A Nanobody Against an Acyl Carrier Protein: A Case Study in Recognition

The target is the acyl carrier protein of Buchnera aphidicola subsp. Baizongia pistaciae, a member of the family that carries growing acyl chains during fatty acid synthesis. The binder is a nanobody, a single antibody domain that usually recognizes its target through three loops, CDR1, CDR2 and CDR3. Nothing described here was made or tested in a laboratory; structures and binding effects alike are predictions.

Target: MQNIEKKIKKIIAQQLGLIEQKITNESLLVEDLNADSLDIVELIMAFEEEFNIEITDEEAENLTSVQSIFDIIKKYVF

Starting nanobody: QVQLVESGGGLVQAGGSLRLSCAASGSTVSSYNTGWYRQAPGKQRELVAAIFVSGFTDYADSVKGRFTISRDNAKNTVYLQMNSLKPGDTAVYYCNLFGNIKGNRRDYWGQGTQVTVSS

Computed backbone of the complex, before any changes:
């Protein structure tokens, strides 16, 4: 399901003001993409709205990389 | 009470087409993401196509370009148009409404419809 991964990267790019092609699966949200704590909250809300899901507090604590976002979303779809 | 009624399955020759329908009652399909899944004998159930509340769609690589998921909100129905069918598409197909509504995770399944593609 490649369109889900592209959509996630597009949301990150829009929320953080980045070029989508700069974002890789291995990118760390804070260290590599310079997200702050407000950015992380806004990203979670954007993903919850786009995919009509609720990300738990436990899942939110583990949101460190773009790959971790993919893994969480995949649980709700697959 | 949400109920899903799948229809449109059957026997078809390879290269043929079928359209599956998933008609919902007790809730509105536009409030949920919808997935079409399939399970062949002896295999795990796999996602075939999804349409999200936003209208965003995605497909398994094995069906991309051949299958199209769509939603008709007026008929409260989600469709899977299956073209260029192959014997490997033979499976029971299930529709699933999923998502979180008002803080509650919801997950509703139909009973499935058999699709058999003969060579």
């Amino acid at each position: 399901m490649q369109n889900i991964e592209k959509k996630i990267k597009k949301i990150i790019a829009q929320q953080l003001g980045l070029i989508e092609q700069k974002i890789t699966n291995e990118s760390l949200l804070v260290e590599d993409l310079n997200a702050d704590s407000l950015d992380i909250v806004e990203l979670i809300m954007a993903f919850e709205e786009e995919f009509n899901i609720e990300i738990t507090d436990e899942e939110a604590e583990n949101l460190t990389s773009v790959q971790s976002i993919f893994d969480i979303i995949k649980k709700y779809v697959f | 009470q949400v109920q899903l009624v799948e229809s449109g399955g059957g026997l078809v020759q390879a290269g043929g087409s079928l359209r599956l329908s998933c008609a919902a009652s007790g809730s509105t399909v536009s409030s949920y993401n919808t997935g079409w899944y399939r399970q062949a004998p002896g295999k795990q159930r796999e996602l075939v196509a999804a349409i999200f509340v936003s209208g965003f769609t995605d497909y398994a690589d094995s069906v991309k370009g051949r299958f199209t998921i769509s939603r008709d909100n007026a008929k409260n129905t989600v469709y899977l148009q299956m073209n260029s069918l192959k014997p490997g598409d033979t499976a029971v197909y299930y529709c699933n409404l999923f998502g979180n509504i008002k803080g509650n995770r919801r997950d509703y399944w139909g009973q499935g419809t058999q699709v058999t593609v003969s060579s």

Residues are counted sequentially along each chain shown, not by an antibody numbering scheme.

The site lies where the two ends of the target chain come together. It comprises the first residues, Met1 to Lys7, a middle stretch from Glu49 to Thr56, and the tail from Lys75 to Phe78. Its chemistry is mixed: greasy side chains (Ile4, Phe51, Val77, Phe78) sit among acidic ones (Glu49, Glu50, Glu54) and basic ones (Lys6, Lys7, Lys75), with exposed backbone that can form hydrogen bonds.

Each candidate below is the parent, meaning the best design so far, plus one or more mutations. A candidate that ranks ahead becomes the new parent; otherwise the parent is kept. The starting nanobody is the first parent, and its predicted placement on the target is too uncertain for contacts to be read.

1. Candidate 1 carries N33R in CDR1 and D58N in CDR2. It is inferior by the score, so the parent is kept. Neither version is placed confidently, so no contact can be compared. The pair adds a positive charge at 33 and removes a negative one at 58; this shift in charge may be unwelcome, but the two effects cannot be separated.

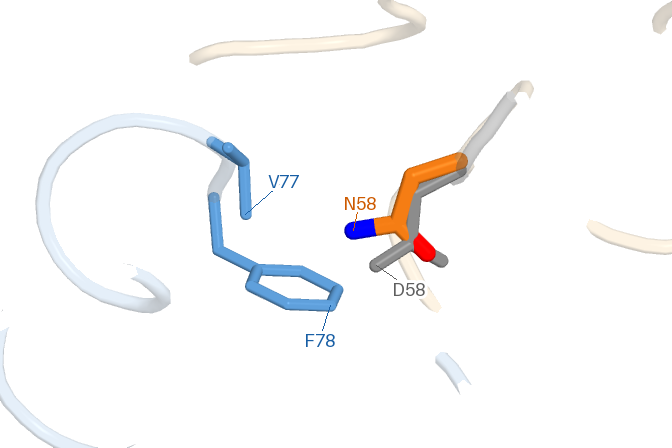
D58N, with the old side chain in gray, the new one in orange and the target's Val77 and Phe78 in blue; the old binder is laid onto the new pose. Here and below, any dashes link polar atoms that lie close in one sampled model; the text goes by what most predictions agree on, which may be fewer bonds.

2. Candidate 2 combines S31L and Y32Q in CDR1, F52M in CDR2 and R105Y in CDR3. Predicted binding is reduced, and the parent stays. The placement remains uncertain before and after. Two aromatic rings are lost, at 32 and 52, and a positive charge at 105; any of these could contribute, and the test does not say which.

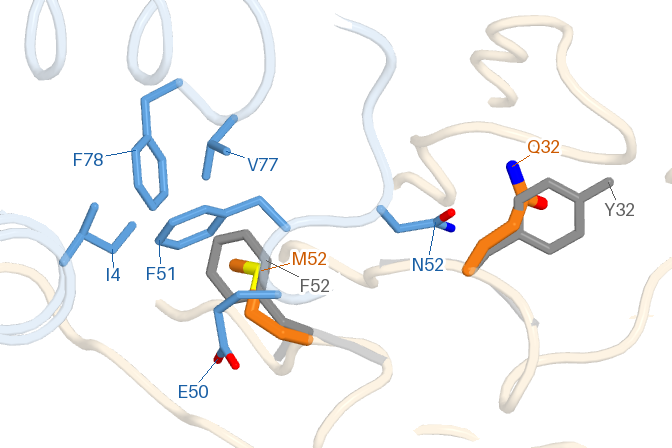
F52M and Y32Q, with the target's Ile4, Glu50, Phe51, Asn52, Val77 and Phe78.

3. Candidate 3 changes two aromatic residues of CDR2, by F56H and Y59V. The modelled interaction gets weaker, and the parent is retained. With no dependable contacts on either side, the chemistry offers only a hint: histidine is more polar than phenylalanine, and valine has no ring, so aromatic surface may be missed at one position or both.

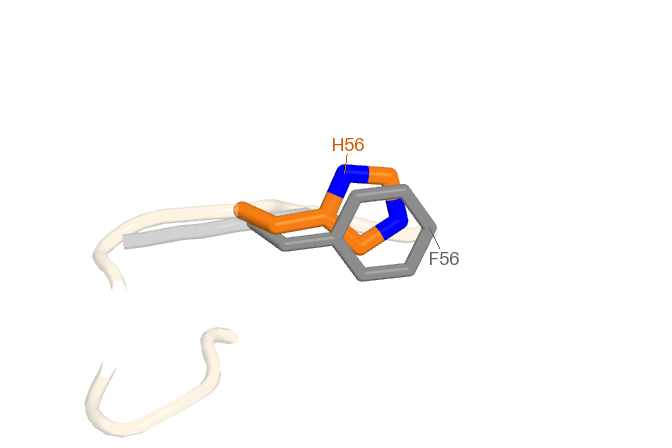
F56H, with the old binder laid onto the new pose; no target residue is close enough to be drawn.

4. Candidate 4 has a single mutation in CDR2, T57V. Predicted binding is essentially unchanged, and the parent is not replaced. Valine is close to threonine in size but lacks its hydroxyl group. The hydroxyl therefore seems to matter little here, though the uncertain placement allows no check against contacts.

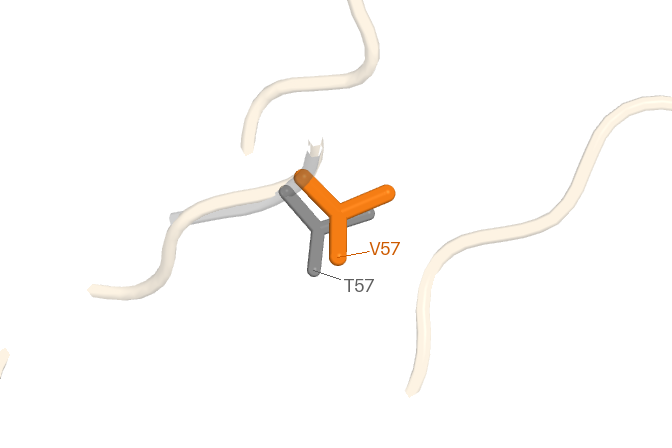
T57V; no target residue is close enough to be drawn.

5. Candidate 5 brings Y32T and N33I in CDR1 together with S54Y and F56Y in CDR2. The set is predicted to be harmful, and the parent stands. Contacts again cannot be read. Isoleucine gives up the polar amide of Asn33, while tyrosine puts a bulky ring where Ser54 was small; either might cost something, but neither can be blamed alone.

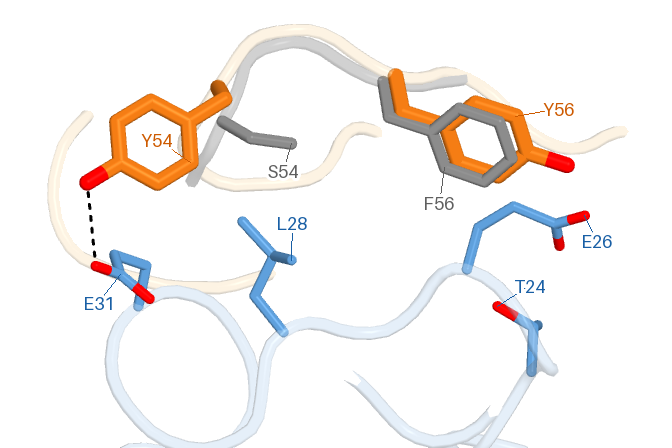
F56Y and S54Y, with the target's Thr24, Glu26, Leu28 and Glu31; the old binder is laid onto the new pose.

6. Candidate 6 tests CDR1 position 33 alone, with N33A. It ranks below the parent, which is kept. Alanine removes the amide and leaves only a methyl group. Because nothing else changes, the predicted loss belongs to this position, and it suggests that the polar amide is useful, even though the placement is too uncertain to show a partner.

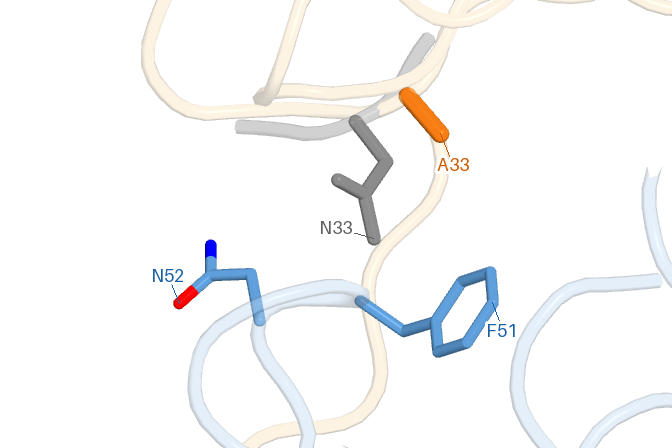
N33A, with the target's Phe51 and Asn52.

7. Candidate 7 isolates CDR2 position 52, with F52L. By the score it is inferior, and the parent remains. Leucine is still greasy but is smaller and has no ring. The single change points to a preference for phenylalanine's flat, larger surface, an inference from chemistry, since neither model gives contacts to rely on.

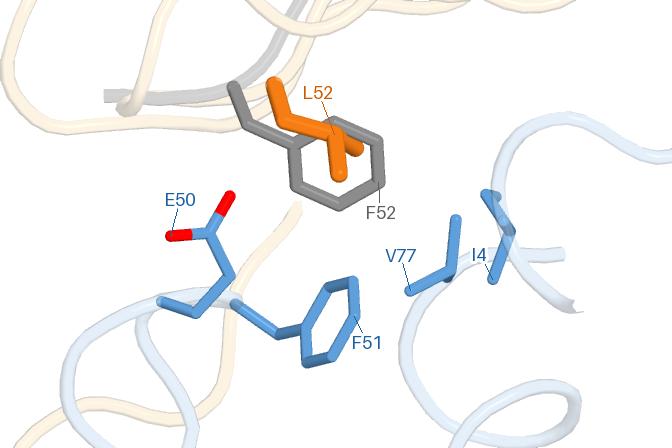
F52L, with the target's Ile4, Glu50, Phe51 and Val77.

8. Candidate 8 joins S54P, D58T and Y59M in CDR2 with G99L in CDR3. Taken together they are predicted to be harmless, neither helping nor hurting noticeably, and the parent is kept. The placement is still unsettled. A net result near zero may hide gains and losses that cancel, so it does not show that each position is tolerant.

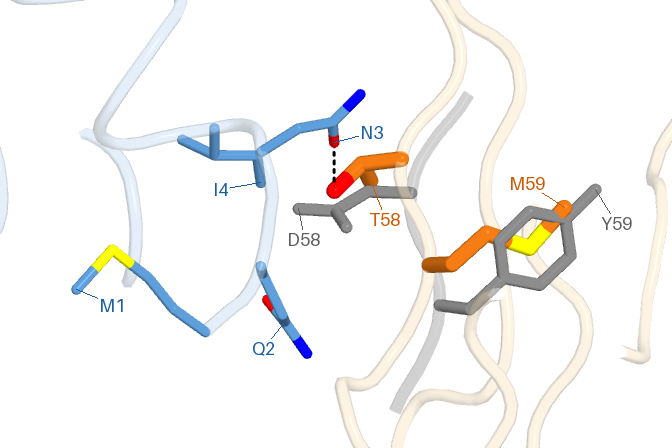
D58T and Y59M, with the target's Met1, Gln2, Asn3 and Ile4.

9. Candidate 9 carries one mutation in CDR1, T34R. It is superior by the score and becomes the new parent. The nanobody is now placed confidently, yet Arg34 itself makes no lasting contact with the target. The threonine's earlier role is unknown. The benefit is therefore assigned to this mutation but not explained by any contact.

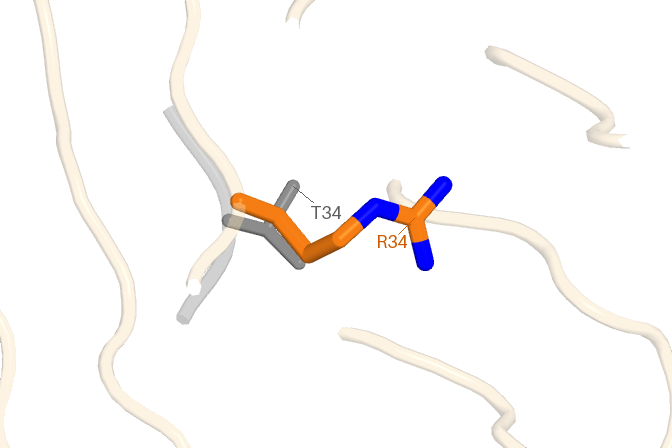
T34R; no target residue is close enough to be drawn.

10. Candidate 10 adds S31M in CDR1, F52L and Y59N in CDR2, and G103Y in CDR3. Predicted binding is greatly reduced, and the Arg34 parent is kept. In that parent, the backbone of Ser31 hydrogen-bonds to the target's Asn52, and Phe52 rests against the target's Ile4, Phe51 and Val77. Tyr59 and Gly103 have only marginal contact, with the target's Met1 and Glu54. The candidate loses its confident placement. Swapping phenylalanine for the smaller leucine probably weakens the greasy contact, but the other three changes may share the blame.

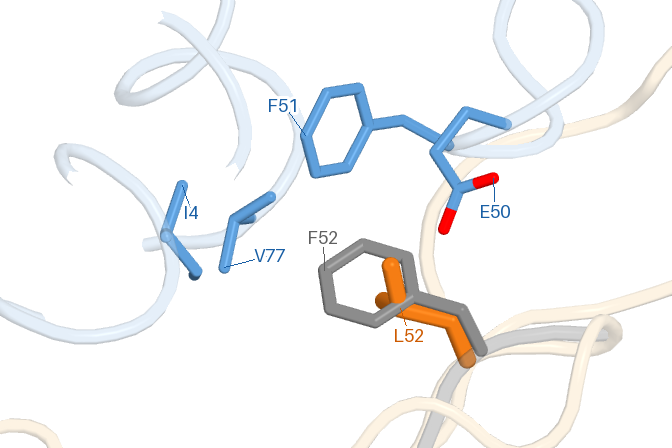
F52L, with the target's Ile4, Glu50, Phe51 and Val77.

11. Candidate 11 combines N33Q in CDR1, F52W and S54Y in CDR2, and R105D in CDR3. The modelled interaction gets far weaker, and the parent stays. There, Asn33's side chain hydrogen-bonds to the backbone of the target's Phe51, Ser54 bonds to both the backbone and the side chain of the target's Glu50, and Arg105 lies against the target's Tyr76. Phe52 fills the greasy patch described above. No reliable contact survives. The larger side chains at 33, 52 and 54 may not fit, though the set cannot be untangled.

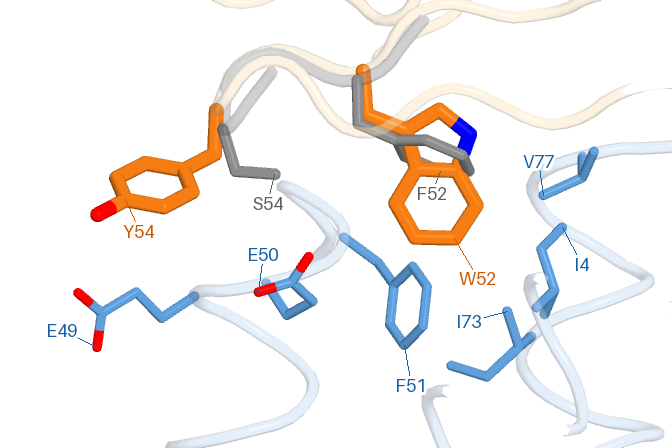
F52W and S54Y, with the target's Ile4, Glu49, Glu50, Phe51, Ile73 and Val77; the variant is laid onto the earlier design's pose.

12. Candidate 12 introduces T28D and S30R in CDR1 with F98L and G99Q in CDR3. Together they are predicted to be very helpful, and all four are carried forward in a new parent. Residues 28 and 30 have no lasting target contact before or after. Phe98 touches the target's Tyr76 and Val77; Leu98 keeps only Val77. Gly99's marginal contact with the target's Asn52 disappears. Nearby, Asn100 exchanges a backbone bond with the target's Asn52 for one with Glu54, its side chain bonds to the backbone of Tyr76, and Ile101 settles against Glu54. Tyr37 loses its bond to the backbone of Val77. The smaller leucine may let CDR3 resettle, but the gain belongs to the set.

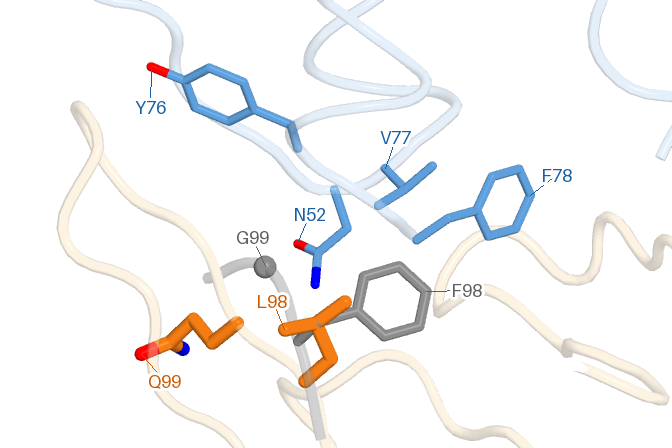
F98L and G99Q, with the target's Asn52, Tyr76, Val77 and Phe78.

13. Candidate 13 makes one change in CDR2, V53Y. It is far inferior by the score, so the parent is retained. Both valine and tyrosine rest against the target's Asn52. Elsewhere Asn33, Tyr37 and Ala50 gain contact with the target's Phe78, while Arg105 loses its side-chain hydrogen bond to that residue's backbone. The contacts do not clearly account for so large a drop; tyrosine's extra bulk may be hard to accommodate.

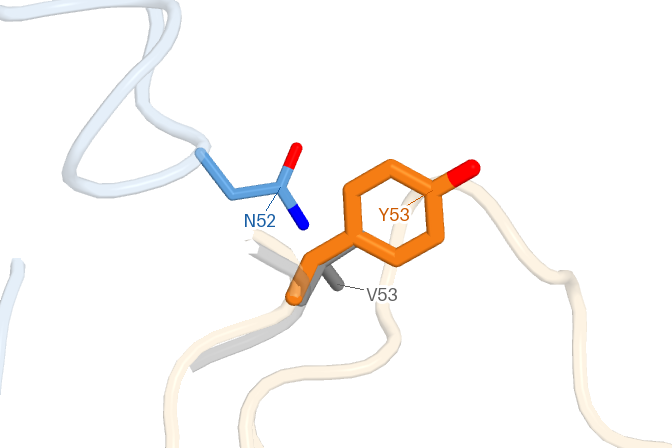
V53Y, with the target's Asn52.

14. Candidate 14 carries G103E alone, in CDR3. Predicted binding falls sharply, and the parent is kept. The backbone of Gly103 hydrogen-bonds to the target's Tyr76; Glu103 has no lasting contact. Leu98 also leaves the target's Val77, and Asn100 loses its bonds to Glu54 and Tyr76. Phe52 gains Ile4, and Arg106 gains a bond to the backbone of Phe78, without making up the predicted loss. A bulky, negative side chain is probably a poor choice so near the target's own acidic Glu54.

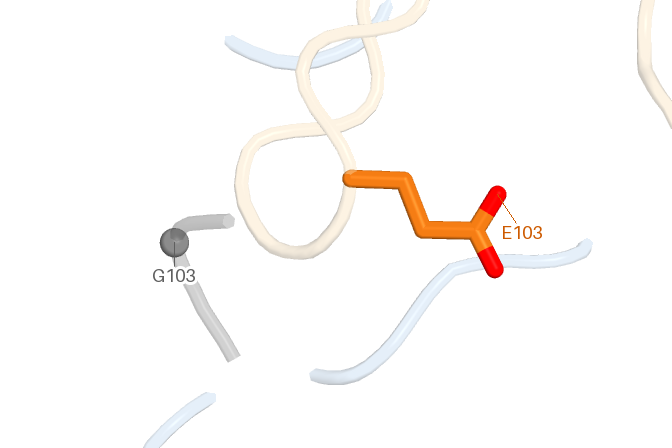
G103E, with the old binder laid onto the new pose; no target residue is close enough to be drawn.

15. Candidate 15 pairs F52I with D58T, both in CDR2. The combination is predicted to be very harmful, and the parent stands. In the parent, Phe52 covers the target's Phe51, Val77 and Phe78, while Asp58 lies against Met1 and Asn3 and its side chain hydrogen-bonds to the backbone of Asn3 and Ile4. The candidate is no longer placed with confidence. Loss of the ring and loss of the charged, bonding side chain are both plausible causes.

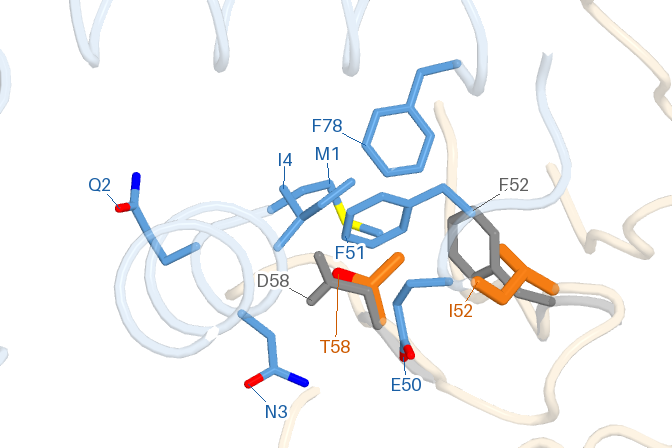
F52I and D58T, with the target's Met1, Gln2, Asn3, Ile4, Glu50, Phe51 and Phe78; the variant is laid onto the earlier design's pose.

16. Candidate 16 joins Y59P in CDR2 with D107E in CDR3. The modelled interaction gets stronger, and both mutations pass into a new parent. Tyr59 only grazes the target's Met1, whereas Pro59 sits against Asn3. Residue 107 has no lasting contact in either form. Lys64, in the framework, gains a hydrogen bond to Asn3 but comes close to the target's Lys6, a likely repulsion. Leu98 reaches Phe78, and Asn100 loses its bond to the backbone of Tyr76. Better contact around Asn3 may explain the gain, though the pair was not separated.

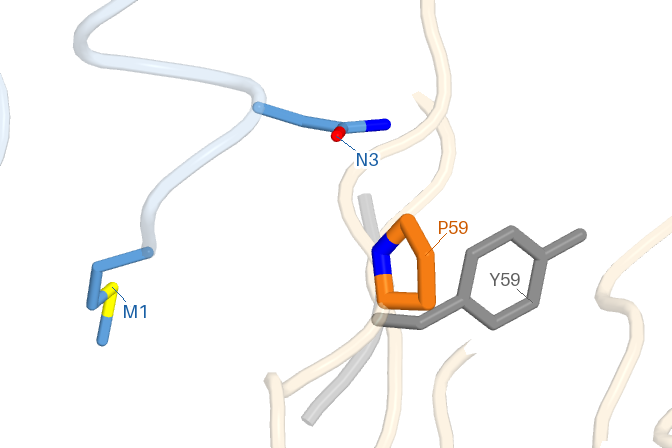
Y59P, with the target's Met1 and Asn3.

17. Candidate 17 combines D58T in CDR2 with R105V in CDR3. It ranks far below the parent, which is kept. Asp58 bonds to the backbone of the target's Ile4 and touches Asn3 and Ile4; Thr58 bonds to Asn3 instead. Arg105 hydrogen-bonds to the backbone of Lys75 and Phe78, and Val105, which has no polar side chain, cannot. Lys64 also loses Asn3 and moves away from Lys6, and Leu98 loses Phe78. New contacts from Asn100 to the backbone of Tyr76 and from Lys102 to Thr56 do not compensate in the prediction. Lost polar contacts are the likely cause, shared between the two sites.

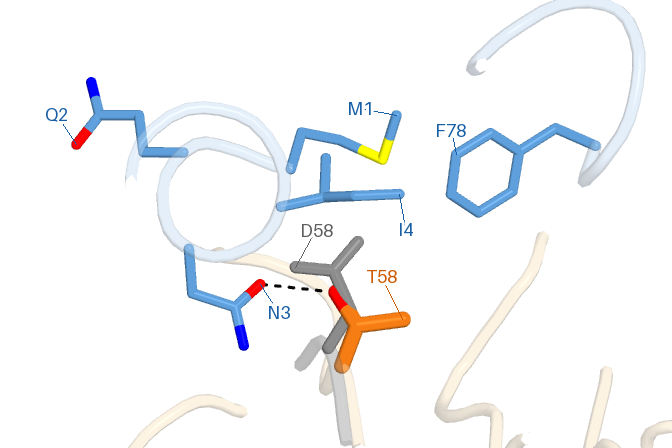
D58T, with the target's Met1, Gln2, Asn3, Ile4 and Phe78.

18. Candidate 18 brings S54A and F56I, both in CDR2. Predicted binding is much reduced, and the parent is retained. Ser54 bonds to the backbone and side chain of the target's Glu50; Ala54 still touches Glu50 but cannot make those bonds. Phe56 spreads over the target's Asn3, Ile4, Lys7 and Phe51, while Ile56 keeps only Lys7. Pro59 and Lys64 also lose Asn3. Asn33 gains Val77, and Phe52 gains Ile4 and Phe78, but the balance remains unfavourable. Lost hydrogen bonds and lost aromatic surface both fit the result.

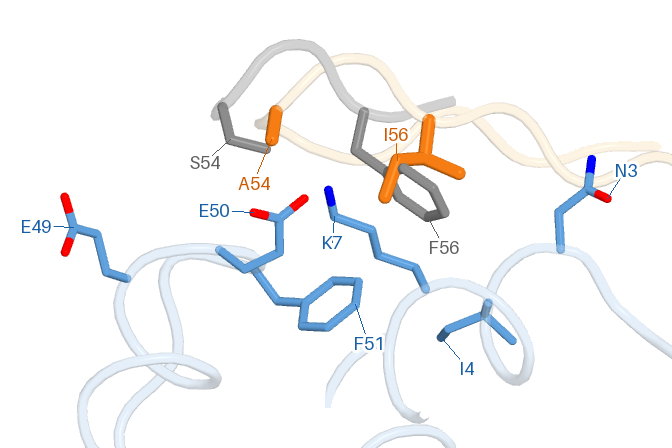
F56I and S54A, with the target's Asn3, Ile4, Lys7, Glu49, Glu50 and Phe51.

The best design overall is candidate 16, which ranks far better than the starting nanobody and has a confident predicted interface. It carries T28D, S30R, T34R, Y59P, F98L, G99Q and D107E.

Final design: QVQLVESGGGLVQAGGSLRLSCAASGSDVRSYNRGWYRQAPGKQRELVAAIFVSGFTDPADSVKGRFTISRDNAKNTVYLQMNSLKPGDTAVYYCNLLQNIKGNRREYWGQGTQVTVSS

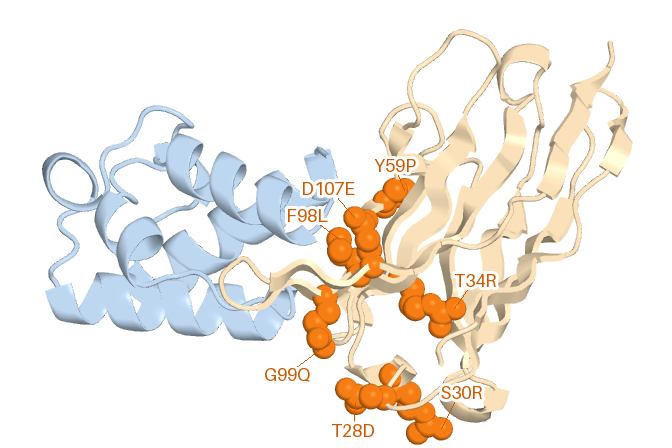
The whole final complex, with the target in pale blue, the binder in pale orange and the side chains that differ from the start as orange spheres.

What this target wants, as far as the predictions go, is a CDR2 that combines aromatic surface with precise polar contacts, supported by CDR1 and CDR3. At binder position 52 they favor phenylalanine against the target's Phe51 and Val77: leucine alone is worse, and methionine, isoleucine and tryptophan appear only in losing combinations. Phenylalanine also looks best at 56, although its replacements were never tested alone. Position 54 suits a small, polar serine facing Glu50, and 58 suits aspartate, which bonds to the backbone at Ile4; here the evidence is mixed, since changes at both sat in one neutral set while the placement was still uncertain.

In CDR1, asparagine at 33 is well supported: alanine alone is worse, and the side chain bonds to the backbone of Phe51. In CDR3, the predictions favor keeping glycine at 103, where glutamate alone is very harmful, and arginine at 105, which holds the backbone of Lys75 and Phe78 but was replaced only in company. Valine at 53 should not become tyrosine. Threonine at 57 is more forgiving, perhaps because its contact with Asn3 in the final model is made by backbone.

Proline at 59 and leucine at 98 belong to winning sets, so their own shares are unknown. Arginine at 34 helps by itself, for reasons the contacts do not reveal. Above all, the predictions advise against trimming the rings at 52 and 56, removing the polar groups that reach the target's backbone, or adding negative charge beside Glu54.